# Designing a nanobody against a Rhodococcus cold shock domain

The target is a cold shock domain-containing protein from Rhodococcus, possibly a single domain of a larger chain.

Target sequence: MTSRGVVRLWHREDGWGVLECAETPGGCWVHFSEVEVPGFRALDPGQQVDFEWQRSSGLVEGLVFVASQVRPVSAD

The binder is a nanobody of 119 residues, which starts as: EVQLVESGGGLVQPGGSLTLSCAASGFTVSGNGSAWYRQAPGKKRELVAGIDSKDELQYMDSVKGRFTISRDNAKNSVYLQMNSLRAEDTAVYYCATLLRRDGLVELVWGQGTLVTVSS

Here is the predicted structure of the unmutated complex.
Amino acid sequence: MTSRGVVRLWHREDGWGVLECAETPGGCWVHFSEVEVPGFRALDPGQQVDFEWQRSSGLVEGLVFVASQVRPVSAD
Amino acid sequence: EVQLVESGGGLVQPGGSLTLSCAASGFTVSGNGSAWYRQAPGKKRELVAGIDSKDELQYMDSVKGRFTISRDNAKNSVYLQMNSLRAEDTAVYYCATLLRRDGLVELVWGQGTLVTVSS
């Protein structure tokens, strides 16, 4: 199921970040390999994104939600 | 059961080369994103290089031009070719794969392999 969120933070050195979304309270962890952008896979705080998510069995950086297929929202 | 096993670490002189291997079992590396990380003593683990599900590569600036990540689907393995090694490359190197299957997402890590660059 696709949700829409906003990038809370991105750690370029570690290749991961956190998305804010009401459907993933506490934050949703995103790995760079799930970021669907051309070139270097990274996001910027404040970017609006569409994404899928699933619950993980353990904590990932203190979070229980893990994103996949993360796509910046196109202005057009 | 899923597993990643790194190998190829060792002691090497500055300017030398090493090839690290990461063999997967219990799942295929094809179609999943993989990356190499490293952790030097007293430092945070940091990303080194990544390869996504579509074979697009990325490198951190500290290794660009010296390291090459690759994936061999026939051998179900991910590699890191390290050239022009420097003392600052000394670290335990880990491979990781973001595995998607059966409606779950799991970050799978290897045990690590030590690379020491010392004269």

The site on the target combines aromatic residues (W29, H31, F32, F40), charged ones (E13, D14, E34, R41) and a strand and loop running from Q54 to V60. Numbering is sequential along each chain and follows no antibody scheme.

All structures and binding outcomes here are predictions, not measurements. Each mutant is made from, and compared with, the best design so far, called the template.

## S to F at position 34

Problem: Binder S34, in CDR1, has no lasting contact with the target. If it becomes F, does predicted binding go down?

Solution: No, it goes up, and this mutant becomes the template. F34 has no lasting contact either, but binder L107 now rests against target V60. Any benefit is probably indirect.

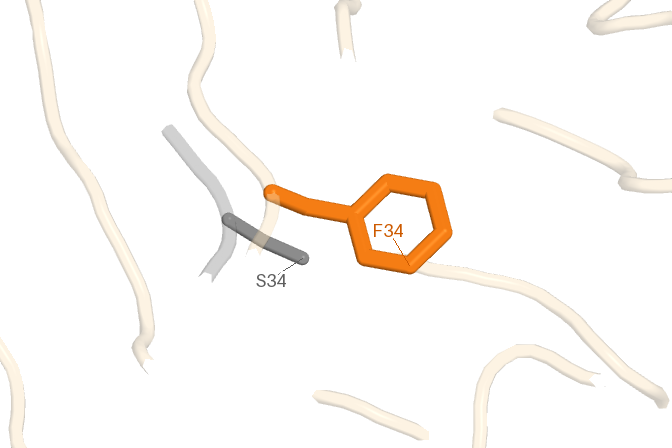
S to F at position 34, with the old side chain gray and the new one orange; target residues, blue in close-ups, are too distant to appear. Each close-up shows one of several predicted models, with close polar atoms joined by dashes; the text counts only contacts that most of the models share.

## G to A at position 33

Problem: Binder G33, also in CDR1, makes no consistent target contact. Does a change to A make a better binder?

Solution: Yes, it is predicted to, and A33 is carried forward. It brushes target S33. The added methyl group may fill a little space or steady the loop.

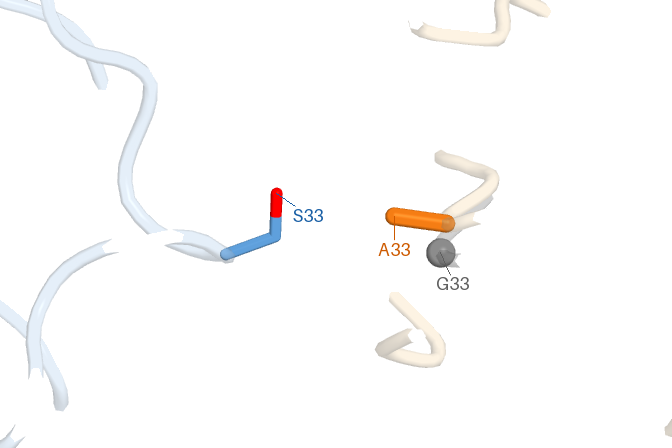
G to A at position 33, beside target S33.

## E to D at position 56, Q to M at position 58

Problem: In CDR2, binder E56 forms a salt bridge with target R41. Binder Q58 lies against target F32, F40 and R41 and hydrogen-bonds to the R41 backbone. How do D56 and M58 rate together?

Solution: Neutral, according to the prediction, so the template stays. D56 retains the salt bridge, while M58 retains the packing without the hydrogen bond. That bond seems dispensable, at least in this pairing.

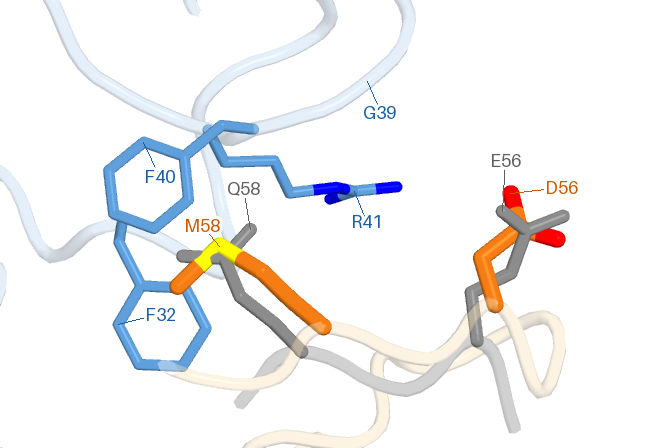
E to D at position 56 and Q to M at position 58, with target F32, G39, F40 and R41.

## E to W at position 56, Q to Y at position 58

Problem: The same two partners of target R41 become aromatic, W56 and Y58. Is it correct to say that this mutant outperforms the template?

Solution: No, it is predicted to underperform badly and is dropped. Y58 packs against the same residues without the hydrogen bond, and W56 only grazes target V37, P38 and R41. The lost salt bridge or the added bulk could be responsible.

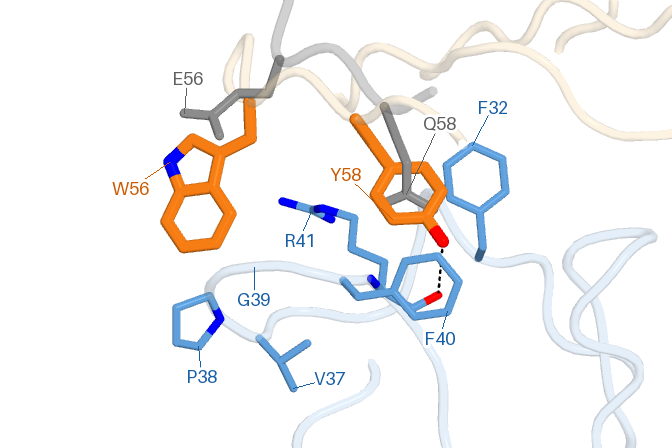
E to W at position 56 and Q to Y at position 58, with target F32 and V37 through R41.

## R to G at position 100, G to T at position 103

Problem: In CDR3, binder R100 forms a salt bridge with target E34 and hydrogen-bonds to target Q54 and the A67 backbone. Binder G103 skims target Q54 and R55. G100 with T103: keep or toss?

Solution: Toss; predicted binding worsens. G100 loses all those contacts, and T103 adds none. Removing the arginine is the likelier cause, though the changes are not tested separately.

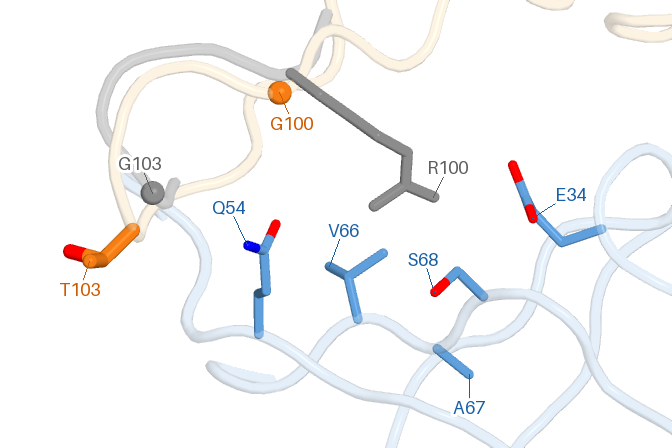
R to G at position 100 and G to T at position 103, with target E34, Q54, V66, A67 and S68.

## L to P at position 57

Problem: Binder L57, in CDR2, has no stable target contact. Does a change to P compromise binding?

Solution: No, predicted binding is about the same, and the template keeps L57. P57 also stays clear of the target, and the loop appears to tolerate its rigid ring.

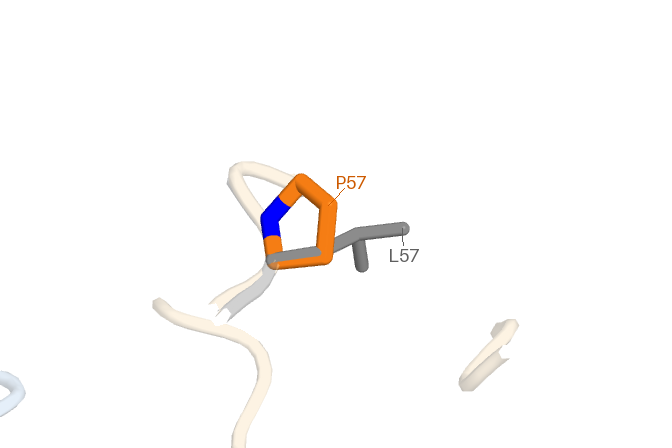
L to P at position 57, with no target residue near enough to draw.

## F to S at position 34, E to R at position 106

Problem: Binder F34 has no lasting target contact, and binder E106, in CDR3, just reaches target S57. If S34 returns and R106 comes in, does binding go down?

Solution: No, it is predicted to go up, and both changes join the template. S34 grazes target F32, while R106 has no regular partner. Binder G103 and V105 gain backbone hydrogen bonds to target S57 and S56, respectively. Binder Y37 loses its bond to target H31, and binder L47 and M60 lose packing against target D14 and F40. A better seated CDR3 may outweigh these losses, but neither change can be credited alone.

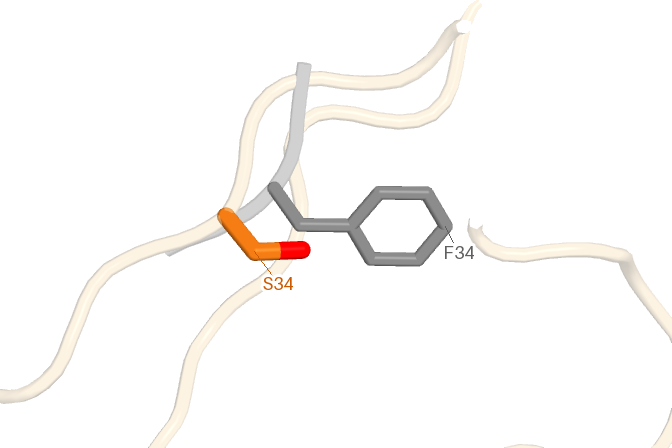
F to S at position 34, with no target residue close enough to show.

## L to P at position 57, alongside S34 and R106

Problem: Binder L57 still lacks a stable target contact. Does P make this template a better binder?

Solution: Yes, it does in the prediction, and P57 is kept. It makes no lasting contact itself, but binder M60 regains target F40 and binder L104 meets target G58. Less favorably, binder R45 loses a salt bridge with target D14, and binder E46 approaches the like-charged target E13. Proline may shift how the nanobody sits, with a value that depends on the surrounding sequence.

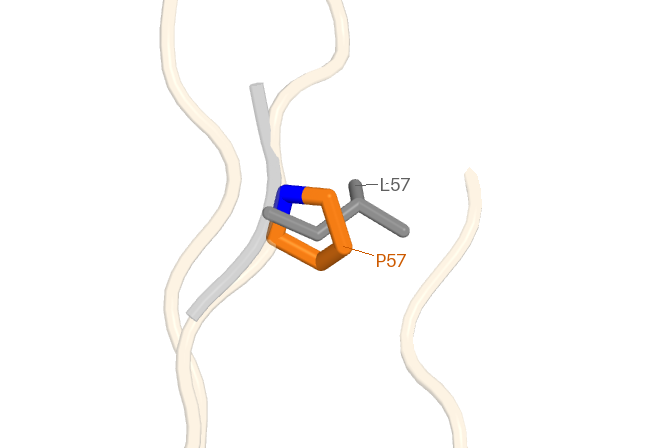
L to P at position 57, with no target residue in drawing range.

## V to I at position 105

Problem: Binder V105, in CDR3, nestles against target Q54, S56 and V66, and its backbone hydrogen-bonds to S56. How does a change to I rate?

Solution: Very harmful to predicted binding, so V105 stays. I105 gains backbone bonds to target R55 and S57 but stops packing against S56. Binder G103 loses its bonds to target S57, and binder R100 its bond to target A67. One extra methyl group seems to rearrange CDR3 at a cost the new contacts do not repay.

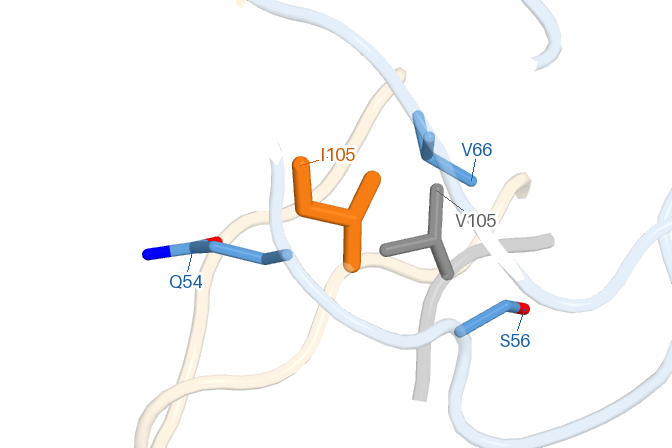
V to I at position 105, with target Q54, S56 and V66.

## Y to L at position 59

Problem: Binder Y59, in CDR2, lightly touches target F40. Does the L59 mutant outperform the template?

Solution: No, it is predicted to underperform and is set aside. L59 touches F40 just as lightly. Binder L47 regains packing with target D14, but CDR3 loses a hydrogen bond to target S57 and packing with G58. Tyrosine may help position the binder indirectly.

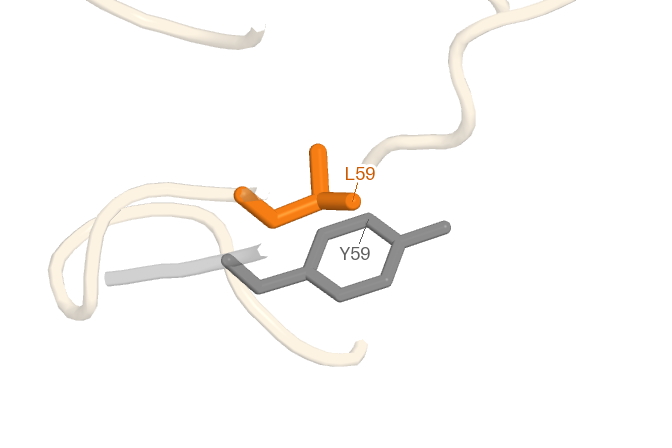
Y to L at position 59, with no target residue near enough to show.

## S to L at position 34

Problem: Binder S34 makes only glancing contact with target F32. A change to L: keep or toss?

Solution: Toss; predicted binding worsens sharply. L34 has no consistent target contact. Binder Y37 regains its bond to target H31, and binder L104 leaves target G58. These contacts do not explain so large a drop, nor does size alone, given the earlier gain with F.

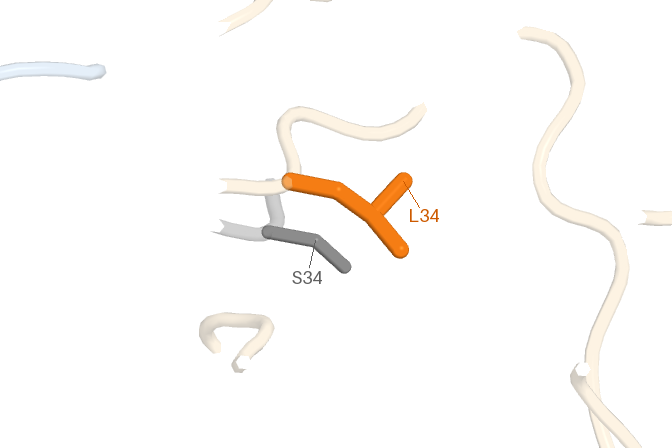
S to L at position 34, with no target residue close enough to draw.

## R to K at position 100, G to P at position 103

Problem: Binder R100 engages target E34, Q54 and A67, while binder G103 bonds through its backbone to target S57. Do K100 and P103 compromise binding?

Solution: They don't; they are predicted to strengthen it, and both enter the template. K100 retains only the E34 salt bridge. P103 keeps the backbone-to-backbone bond with S57 and also packs against it, although binder L104 loses target G58. Plausibly lysine preserves the useful charge while proline stiffens the loop, but their separate contributions are unknown.

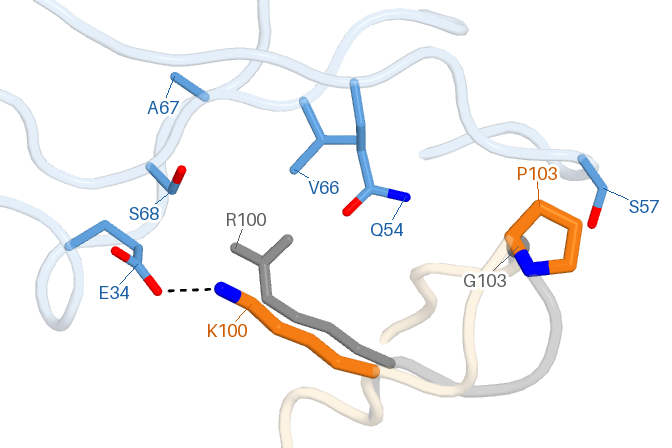
R to K at position 100 and G to P at position 103, with target E34, Q54, S57 and V66 through S68.

## A to S at position 33

Problem: Binder A33 brushes target H31 and S33. If it becomes S, does binding go down?

Solution: Yes, predicted binding drops steeply, and A33 stays. The new serine hydrogen-bonds to target S33, so contacts alone do not explain the loss. Perhaps stripping water from its hydroxyl costs more than the bond returns.

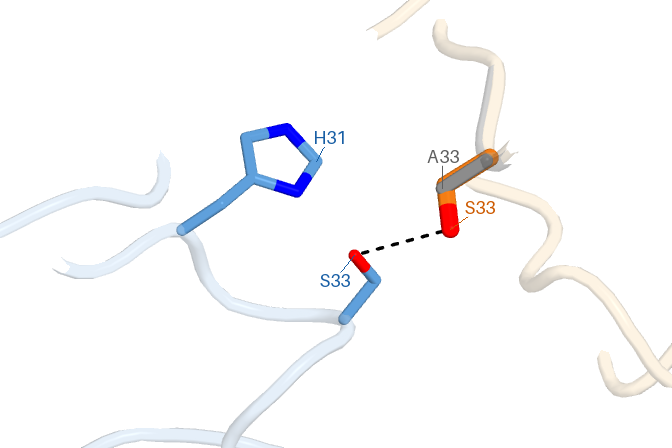
A to S at position 33, with target H31 and S33.

## D to I at position 52, Q to K at position 58

Problem: Binder D52, in CDR2, sits against target S33 and forms a salt bridge with target R41. Binder Q58 contacts target F32, F40 and R41. Do I52 and K58 make a better binder?

Solution: No, the prediction is a far worse one, and the template stands. The mutant cannot be placed reliably on the target, so its contacts are unknown. Removing a negative charge and adding a positive one beside R41 is a likely cause.

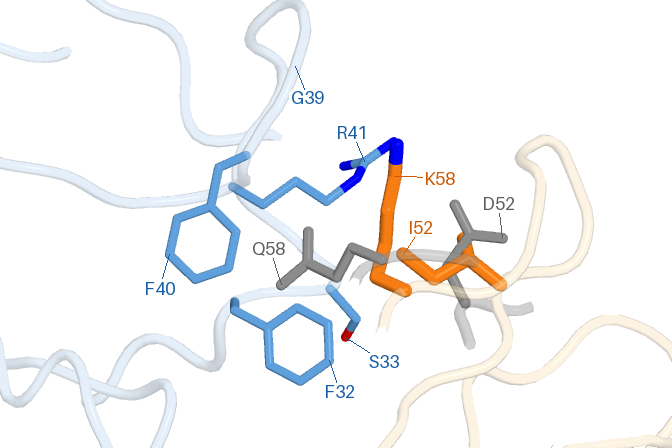
D to I at position 52 and Q to K at position 58, with target F32, S33, G39, F40 and R41.

## S to D at position 34

Problem: Binder S34 still just reaches target F32. How does a change to D rate?

Solution: Strongly harmful, by prediction, so S34 remains. D34 grazes F32 too, and binder L47 gains packing against that ring. The contacts offer no explanation, though a charge may be poorly accommodated here.

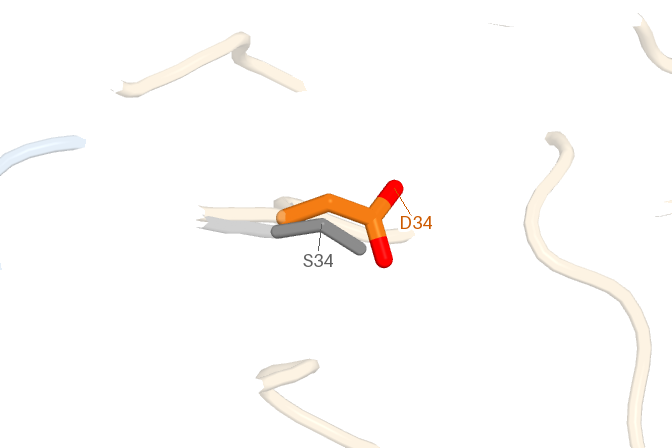
S to D at position 34, with no target residue within drawing distance.

## L to Q at position 107

Problem: Binder L107, in CDR3, leans on target W29. Is it correct that the Q107 mutant outperforms the template?

Solution: No, predicted performance is on par, and L107 is retained. Q107 leans on W29 as well, suggesting that the ring accepts a polar neighbor of similar size.

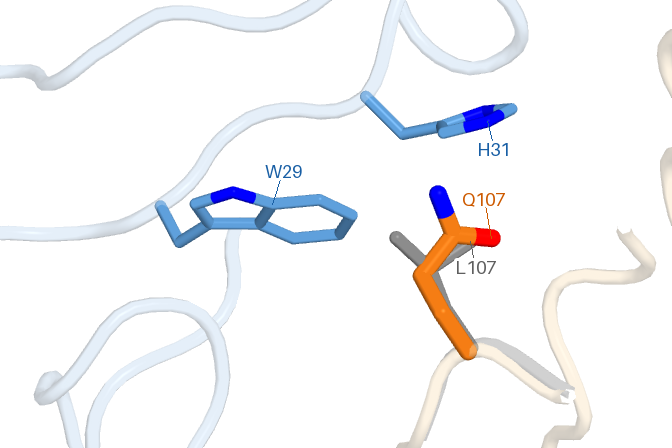
L to Q at position 107, with target W29 and H31.

## Y to K at position 59

Problem: Binder Y59 has only faint contact with target F40. A change to K: keep or toss?

Solution: Toss; predicted binding worsens. K59 keeps the faint contact, binder R45 regains its salt bridge with target D14, and binder L47 packs against target F32. These gains do not account for the result. Since L also fares worse, the tyrosine ring may support the binder's own structure.

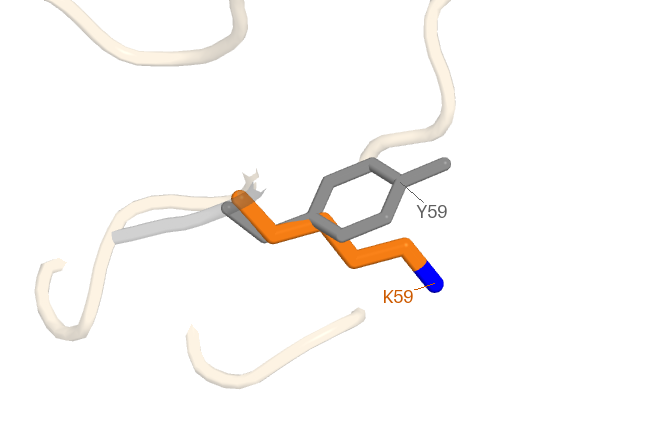
Y to K at position 59, with no target residue close enough to appear.

## The final design and what the target wants

The best design overall is the mutant that introduces K100 and P103, which also carries A33, P57 and R106. It is predicted to bind far better than the start, with a confidently modelled interface.

Final sequence: EVQLVESGGGLVQPGGSLTLSCAASGFTVSGNASAWYRQAPGKKRELVAGIDSKDEPQYMDSVKGRFTISRDNAKNSVYLQMNSLRAEDTAVYYCATLLKRDPLVRLVWGQGTLVTVSS

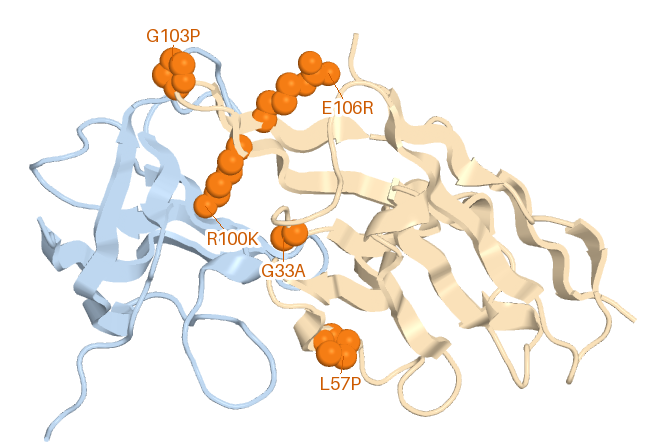
The final complex, with the target pale blue, the binder pale orange and side chains that differ from the start as orange spheres.

The predictions favor matched charges: acidic side chains at binder positions 52 and 56 for target R41, and a basic one at 100 for target E34. The target's aromatic residues are covered by binder A35 and Q58 at F32, Q58 and M60 at F40, and L98 and L107 at W29, where Q107 serves about equally well. Framework residues Y37 and L47 hydrogen-bond to the backbone of target D14 and E13, while compact P103 and V105 in CDR3 hold target S57 and S56.

Around these contacts, the predictions favor binder A33, S34, Y59 and, in this background, P57. They disfavor S at 33, L or D at 34, L or K at 59, and I at 105. They also argue against paired changes that remove a salt bridge, especially those that put bulky rings or a positive charge beside target R41.